Editing a nanobody against a Saccharophagus degradans carrier domain

The target was a carrier domain-containing protein from Saccharophagus degradans.

Target sequence: MSEEIKEVVAEIFIEVFEWDTLPPVESIDQSTISNWDSMKQLSLVTAIESEFEIAFSLDTAIAITSFNKAVEAVVAHLA

Starting nanobody, numbered sequentially rather than by an antibody scheme: QVQLQESGGGLVQAGGSLRLSCAASGSNVSLNTMGWYRQAPGKEREFVAGIRILGGTDYADSVKGRFTISRDNAKNTVYLQMNSLKPEDTAVYYCAVARRARWRGQLLSEGDADYWGQGTQVTVSS

Backbone model:
């Protein structure tokens, strides 16, 4: 389950950020990704919610600031 | 724009092995879910094997333990190693770039792939 969730979340990041190279997933962080602004945050959260059929709380949504946190949020919600 | 060229098919006796190759252009195999499908005469195209962006693999039950999907990112190529071949494996094998299948989507149907190769024939004689 967790490995499949990681695969799907990685696809969402590639799509939202329009990357042509996937950085090491453990290094994908708002502090290191220069174009991760509020519009990208909204696009990312919305895409995750749509894909997994989740409705995140505001607190959870603003805390999705890295690949790992995105995966954690999905895992916690589906648990 | 995206082109997929399969090779490596042929005639082989039951119990034998073949390795199929899928050379891609216009698409990066490391950034896409890639798959192999097959279609036997008179049957619908069916999923065989898939490899996802982070390396996760999936196989149809009928080929588990016999077939192995892999990729070489430097050559932009995906492979299907087929061992212990059976006459029922006889089909045209297609390489595909999967539609960005998500949590519920899988490489299980023709509708889930964005691009297809021309196919390569595999014939397994008894």
């Amino acid at each position: 389950m967790s490995e499949e969730i990681k695969e799907v979340v990685a696809e969402i990041f590639i799509e939202v950020f329009e990357w042509d190279t996937l950085p090491p997933v453990e290094s994908i962080d708002q502090s290191t990704i220069s174009n991760w602004d509020s519009m990208k945050q909204l696009s990312l959260v919305t895409a995750i919610e749509s894909e997994f059929e989740i409705a995140f709380s505001l607190d959870t949504a603003i805390a999705i600031t890295s690949f790992n946190k995105a995966v954690e949020a999905v895992v916690a919600h589906l648990a | 724009q995206v082109q997929l060229q399969e090779s490596g098919g042929g005639l082989v006796q039951a119990g034998g092995s073949l390795r199929l190759s899928c050379a891609a252009s216009g698409s990066n195999v490391s950034l896409n879910t890639m798959g192999w499908y097959r279609q036997a005469p008179g049957k619908e195209r069916e999923f065989v094997a898939g490899i996802r962006i982070l390396g996760g693999t999936d196989y149809a039950d009928s080929v588990k333990g016999r077939f192995t999907i892999s990729r070489d990112n430097a050559k932009n190529t995906v492979y299907l190693q087929m061992n212990s071949l059976k006459p029922e494996d006889t089909a045209v094998y297609y390489c595909a770039v999967a539609r960005r299948a998500r949590w519920r989507g899988q490489l299980l149907s023709e509708g889930d792939a964005d691009y297809w190769g021309q196919g390569t024939q595999v014939t397994v004689s008894s």

Every structure and every effect on binding described here came from computation, and none was measured in an experiment.

1. The first candidate changed the binder's L to Q at position 31, in CDR1, and R to E at position 100, in CDR3. It was predicted to bind far worse than its parent, the starting design, and could not be placed reliably on the target. L31 had rested against target I14, D20, T21 and L22, while R100 had grazed target E11 and E15. A glutamate there may have been repelled, but neither edit was tested alone.

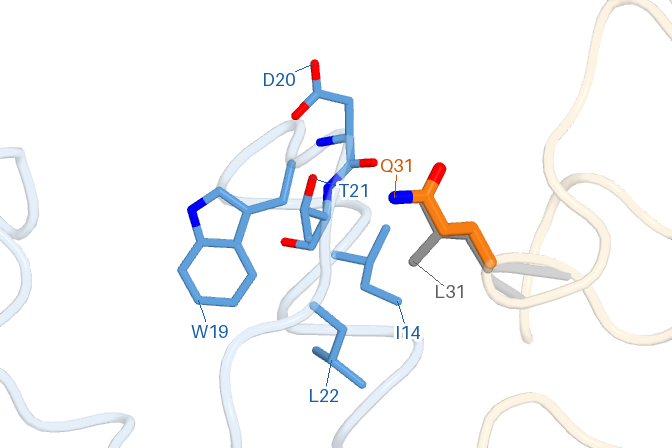
L to Q at position 31, overlaid on the parent's pose by target I14, W19, D20, T21 and L22, with the old side chain gray, the new one orange and the target blue. These views use one predicted model apiece and draw its polar contacts as dashes; the description keeps to bonds found in a majority of the models.

2. Three edits came together: L to T at position 31, I to V at position 53 in CDR2, and W to F at position 103 in CDR3. This candidate was predicted to bind better and became the parent. T31 kept only target I14 and T21, while V53 preserved the backbone hydrogen bond to target E7 and the packing on E11 and I14. F103 occupied tryptophan's largely hydrophobic site among target M1, E4, I5, F52 and L78, adding packing on V8 and E51. Binder R52 also gained a salt bridge to target E11, and binder R104 a backbone hydrogen bond to target E4. No single edit could take the credit.

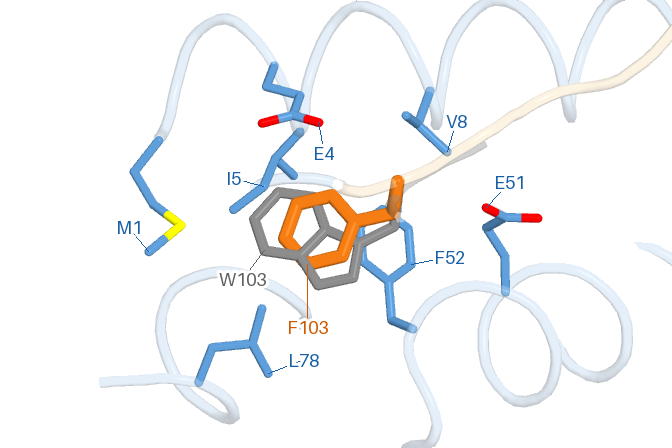
W to F at position 103, among target M1, E4, I5, V8, E51, F52 and L78.

3. With L to K at position 54, G to T at position 55 and R to H at position 100, predicted binding was far worse, and no dependable pose emerged. Binder L54 had lain against target K6, E7 and A10, and both it and G55 had made backbone hydrogen bonds to E7. Placing a lysine beside target K6 was one plausible cost.

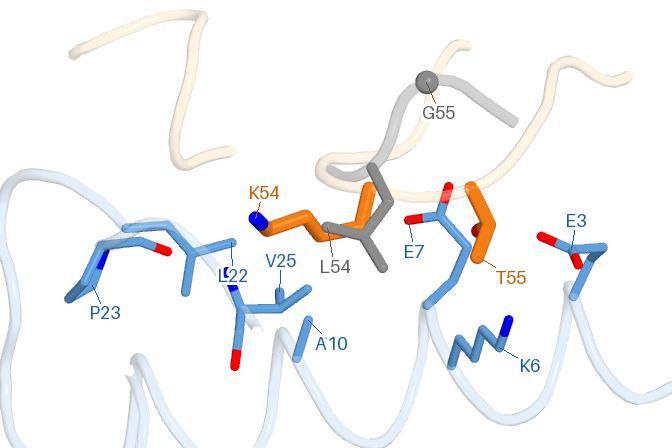
L to K at position 54 and G to T at position 55, overlaid on the parent's pose near target K6, E7 and A10.

4. Changing R to K at position 52 and G to R at position 55 gave a candidate predicted to bind far worse, with its placement uncertain. Binder R52 had packed against target E7 and paired with E11. Lysine kept the charge but perhaps lacked the reach, and arginine at 55 may have crowded the loop around target E7.

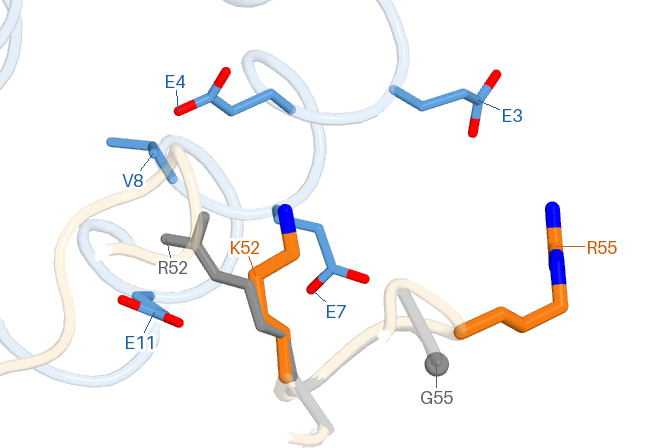
R to K at position 52 and G to R at position 55, overlaid on the parent's pose near target E4, E7 and E11.

5. This candidate combined T to F at position 31, R to I at position 52 and F to V at position 103. It was predicted to bind far worse and yielded no trustworthy complex. Isoleucine could not replace the salt bridge to target E11, and valine offered much less surface to target I5, F52 and L78. Either loss, or the bulk at 31, could have mattered.

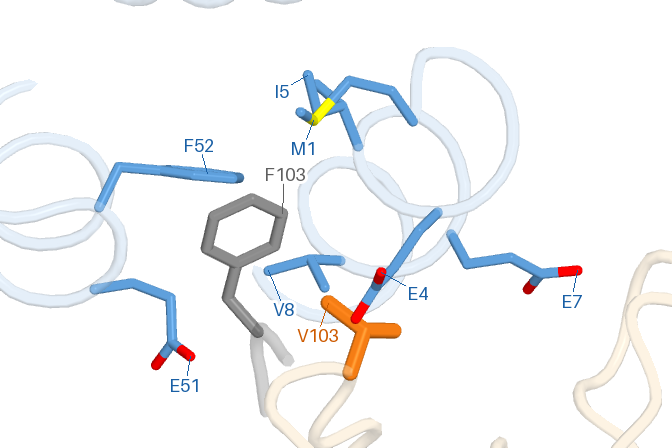
F to V at position 103, overlaid on the parent's pose near target I5, V8, E51 and F52.

6. In CDR3, R to Y at position 104 and L to Y at position 107 made predicted binding far worse and left the pose unresolved. Binder R104 had made a backbone hydrogen bond to target E4, and binder L107 had no lasting contact. Those contacts did not explain so large a loss.

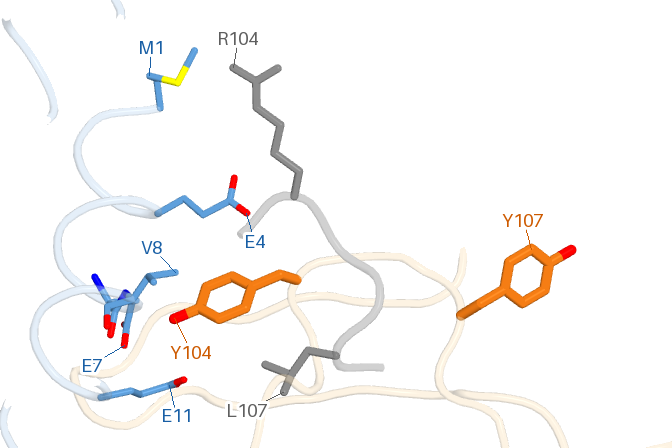
R to Y at position 104 and L to Y at position 107, overlaid on the parent's pose near target M1, E4 and E7.

7. The candidate with L to D at position 54 and G to A at position 56 was predicted to bind far worse, without a convincing pose. Both original residues had held target E7 through backbone hydrogen bonds. Aspartate replaced leucine's nonpolar surface with a negative charge near that glutamate, a likely penalty, though alanine's share was unknown.

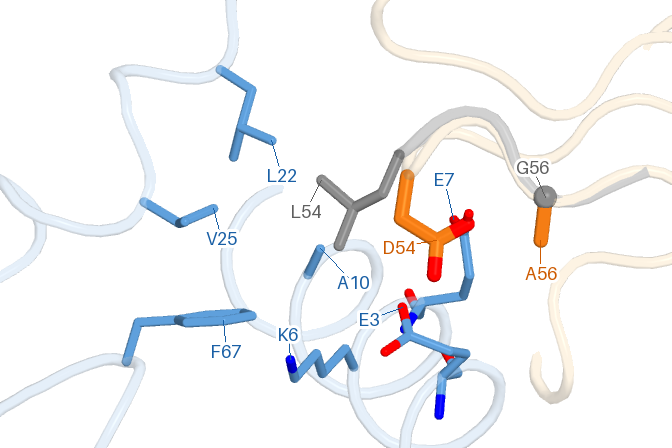
L to D at position 54 and G to A at position 56, overlaid on the parent's pose near target K6, E7 and A10.

8. A single edit, T to A at position 31, was predicted to improve binding and was carried into the new parent. Threonine had touched target I14 and T21, whereas alanine touched only T21, and binder R100 gained packing against target E15. The smaller side chain may have let neighbouring loops settle more favorably.

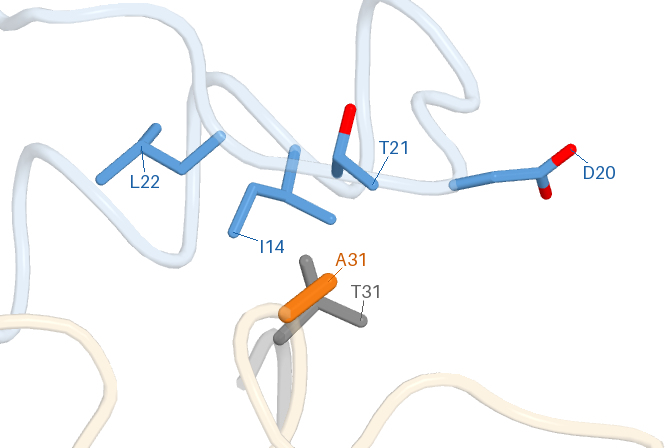
T to A at position 31, beside target I14, D20, T21 and L22.

9. Next came V to I at position 53, F to W at position 103 and R to G at position 104, a combination predicted to bind worse. The larger I53 and W103 added contacts with target L22 and M1, respectively, but G104 lost the backbone hydrogen bond to target E4. Glycine may have loosened CDR3, or the larger residues may have fitted less well.

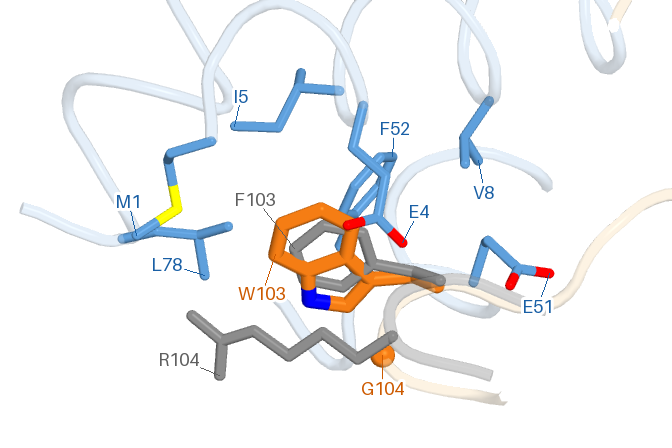
F to W at position 103 and R to G at position 104, near target M1, E4, I5 and F52.

10. With S to Y at position 30 and R to Q at position 52, the nanobody was predicted to bind far worse. Y30 only brushed target D20. Q52 still lay against target E7 but lost the salt bridge to E11, suggesting that the charge mattered. Binder N28 also lost its hydrogen bond to the backbone of target D20.

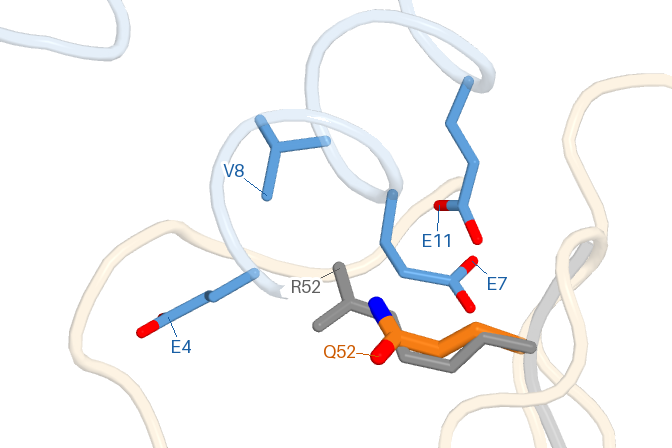
R to Q at position 52, near target E4, E7, V8 and E11.

11. Pairing S to A at position 30 with F to W at position 103 led to worse predicted binding. A30 gave up a faint contact with target T21, while W103 touched the same residues as phenylalanine. Among other shifts, binder R100 lost its packing on target E11 and its salt bridge to E51. The larger ring may have nudged CDR3, although its effect was not isolated.

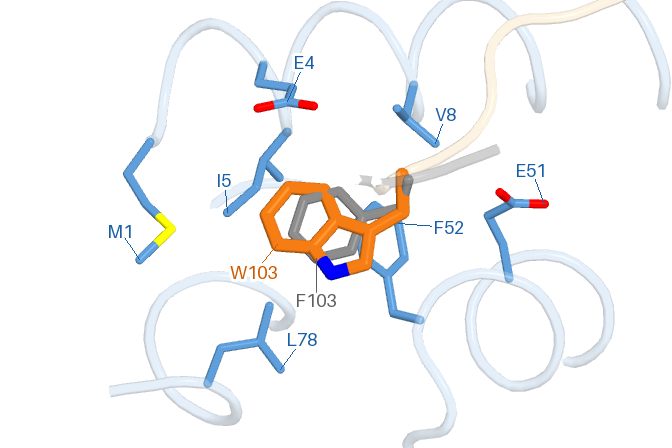
F to W at position 103, among target E4, I5, E51, F52 and L78.

12. The edits A to Q at position 31 and L to Y at position 54 produced a candidate predicted to bind far worse, with no reliable placement. In the parent, A31 had met target T21, and L54 had fitted against target K6, E7, A10 and L22. Both replacements were larger and more polar, and either may have been hard to accommodate.

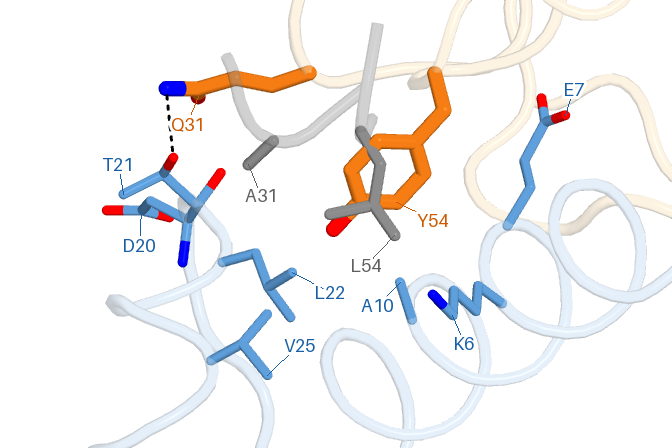
L to Y at position 54 and A to Q at position 31, with target K6, E7, A10, T21 and L22.

13. After S to D at position 30 and L to V at position 54, predicted binding was far worse. Valine retained packing only on target E7 and lost the backbone hydrogen bond, while binder R52 lost its salt bridge to target E11. Valine was probably too short to stand in for leucine. D30 merely skimmed target D20 and T21, though it brought like charges near each other.

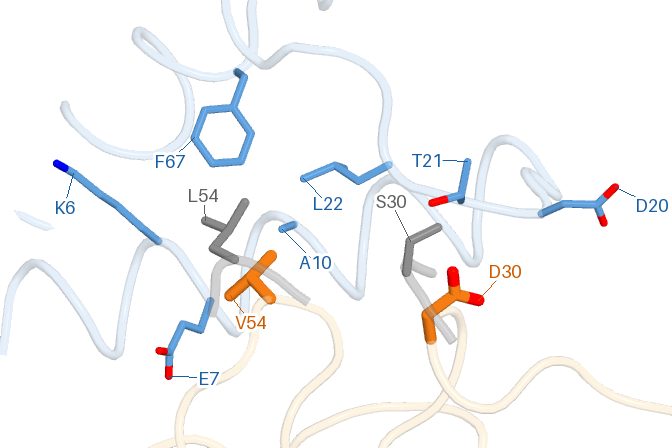
L to V at position 54 and S to D at position 30, with target K6, E7, A10, D20 and T21.

14. A candidate carrying A to N at position 31 and V to H at position 53 was predicted to bind far worse and found no credible pose. Binder V53 had sat against E11 and I14 on the target helix. A polar ring may have suited that spot poorly, and asparagine added bulk where alanine had helped.

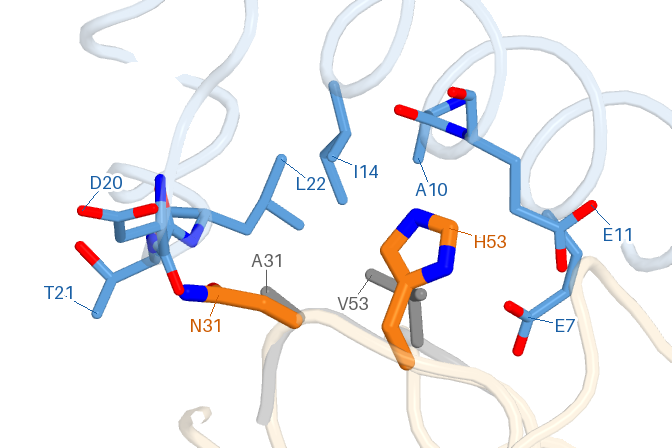
V to H at position 53 and A to N at position 31, overlaid on the parent's pose near target E11, I14 and T21.

15. On its own, F to I at position 103 made predicted binding worse. Phenylalanine had contacted target E4, I5, E51, F52 and L78, with a backbone hydrogen bond to E51; isoleucine scarcely reached E51. Binder R104 lost its hydrogen bond to target E4, although binder R52 gained a salt bridge there. Hydrophobicity alone seemed insufficient without the reach and flat shape of a ring.

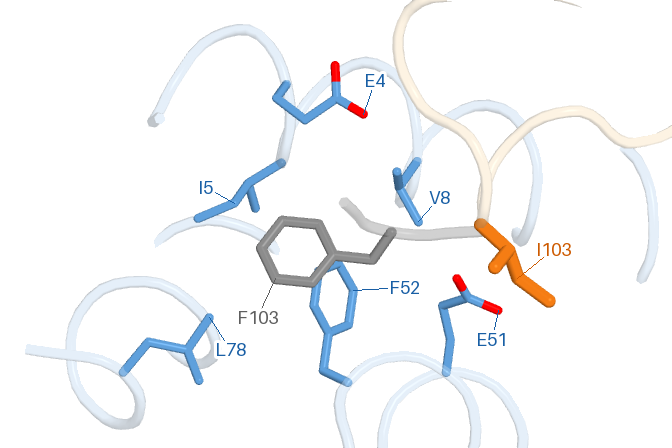
F to I at position 103, near target E4, I5, V8, E51, F52 and L78.

16. Combining V to I at position 53 with R to H at position 100 gave a candidate predicted to bind worse. I53 added contacts with target A10 and L22. However, R100 had formed salt bridges with target E15 and E51, and histidine only grazed E11 and E15. A shorter, mostly neutral side chain probably served this acidic patch less well.

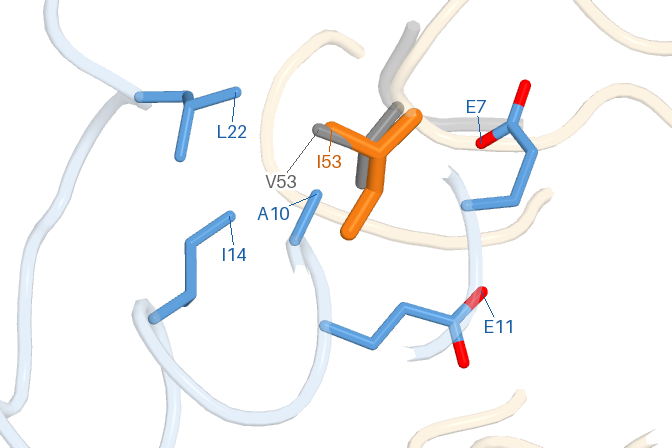
V to I at position 53, beside target E7, A10, E11, I14 and L22.

17. With G to S at position 56 alone, the candidate was predicted to bind about as well as the parent, which was retained. Serine kept the backbone hydrogen bond to target E7 and added another hydrogen bond and packing there. The extra contacts brought no clear benefit, perhaps because they replaced equally good interactions with water.

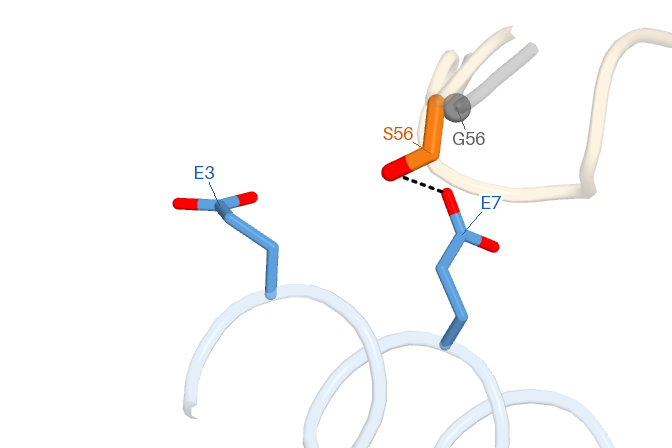
G to S at position 56, near target E3 and E7.

18. Changing N to T at position 28, in CDR1, and V to I at position 53 left predicted binding far worse. N28 had hydrogen-bonded to the backbone of target D20 and leaned on T21, whereas threonine hardly touched D20. I53 kept valine's contacts and added target L22. The lost CDR1 anchor seemed the likelier cause, though the edits were not separated.

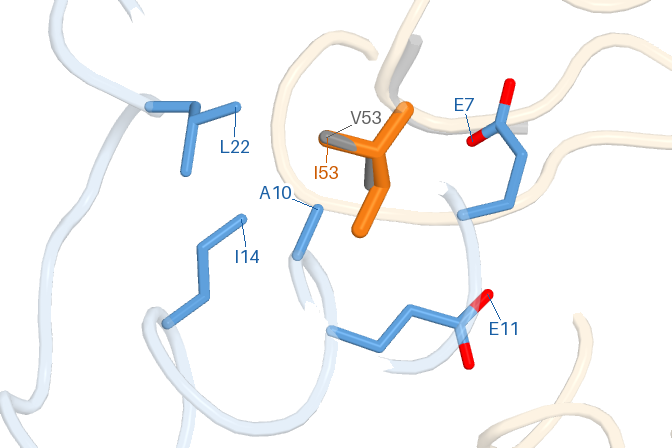
V to I at position 53, with target E7, A10, E11, I14 and L22.

19. The candidate with G to D at position 55 and R to K at position 99, in CDR3, was predicted to bind better, and both edits were kept. D55 preserved the backbone hydrogen bond to target E7, and position 99 had no persistent target contact before or after. Binder N28 gained packing on target D20, and binder A31 on target I14. Contacts at the edited positions did not explain the gain.

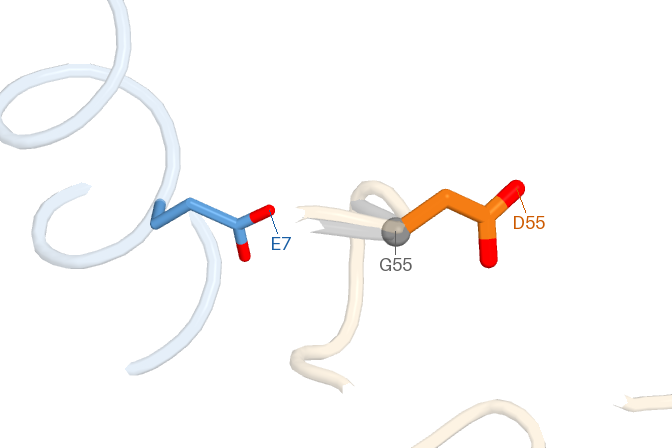
G to D at position 55, beside target E7.

Candidate 19 was the best design overall and was predicted to bind far better than the starting nanobody. It differed from the start by carrying A31, V53, D55, K99 and F103.

Final sequence: QVQLQESGGGLVQAGGSLRLSCAASGSNVSANTMGWYRQAPGKEREFVAGIRVLDGTDYADSVKGRFTISRDNAKNTVYLQMNSLKPEDTAVYYCAVAKRARFRGQLLSEGDADYWGQGTQVTVSS

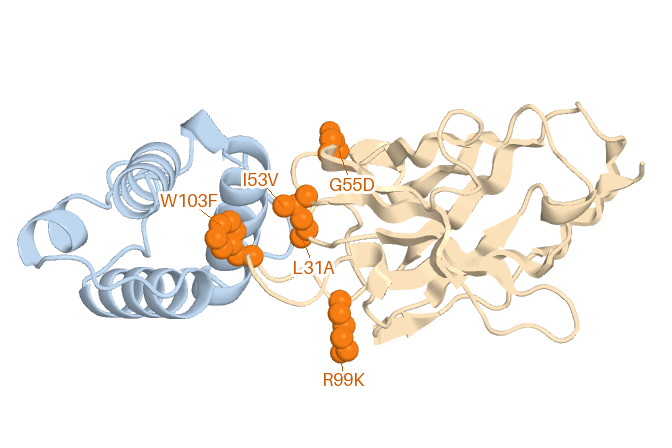
The whole final complex, with the target pale blue, the binder pale orange and the side chains that differ from the start as orange spheres.

The predictions favored a binder that met this acidic surface with arginines: R52 paired with target E11, R100 with target E11, E15 and E51, and R102 with target E51. They also favored an aromatic ring at binder position 103, against target I5, F52 and L78. Phenylalanine beat isoleucine directly, while its apparent edge over tryptophan came only from combined edits.

In CDR2, the favored arrangement held target E7 through backbone hydrogen bonds from positions 53 to 56, with a compact valine at 53 and leucine at 54 supplying the packing. Aspartate was accommodated at 55, as was serine at 56. In CDR1, the predictions favored asparagine at 28, bonded to the backbone of target D20, and a small residue, alanine, at 31.

The changes to avoid, by these predictions, were removing the binder's arginines at 52, 100 or 104, replacing N28 or L54, enlarging position 31 and losing the ring at 103. Most of those warnings rested on candidates with several edits, so they were less certain for any one position. Additional contacts alone did not ensure better predicted binding.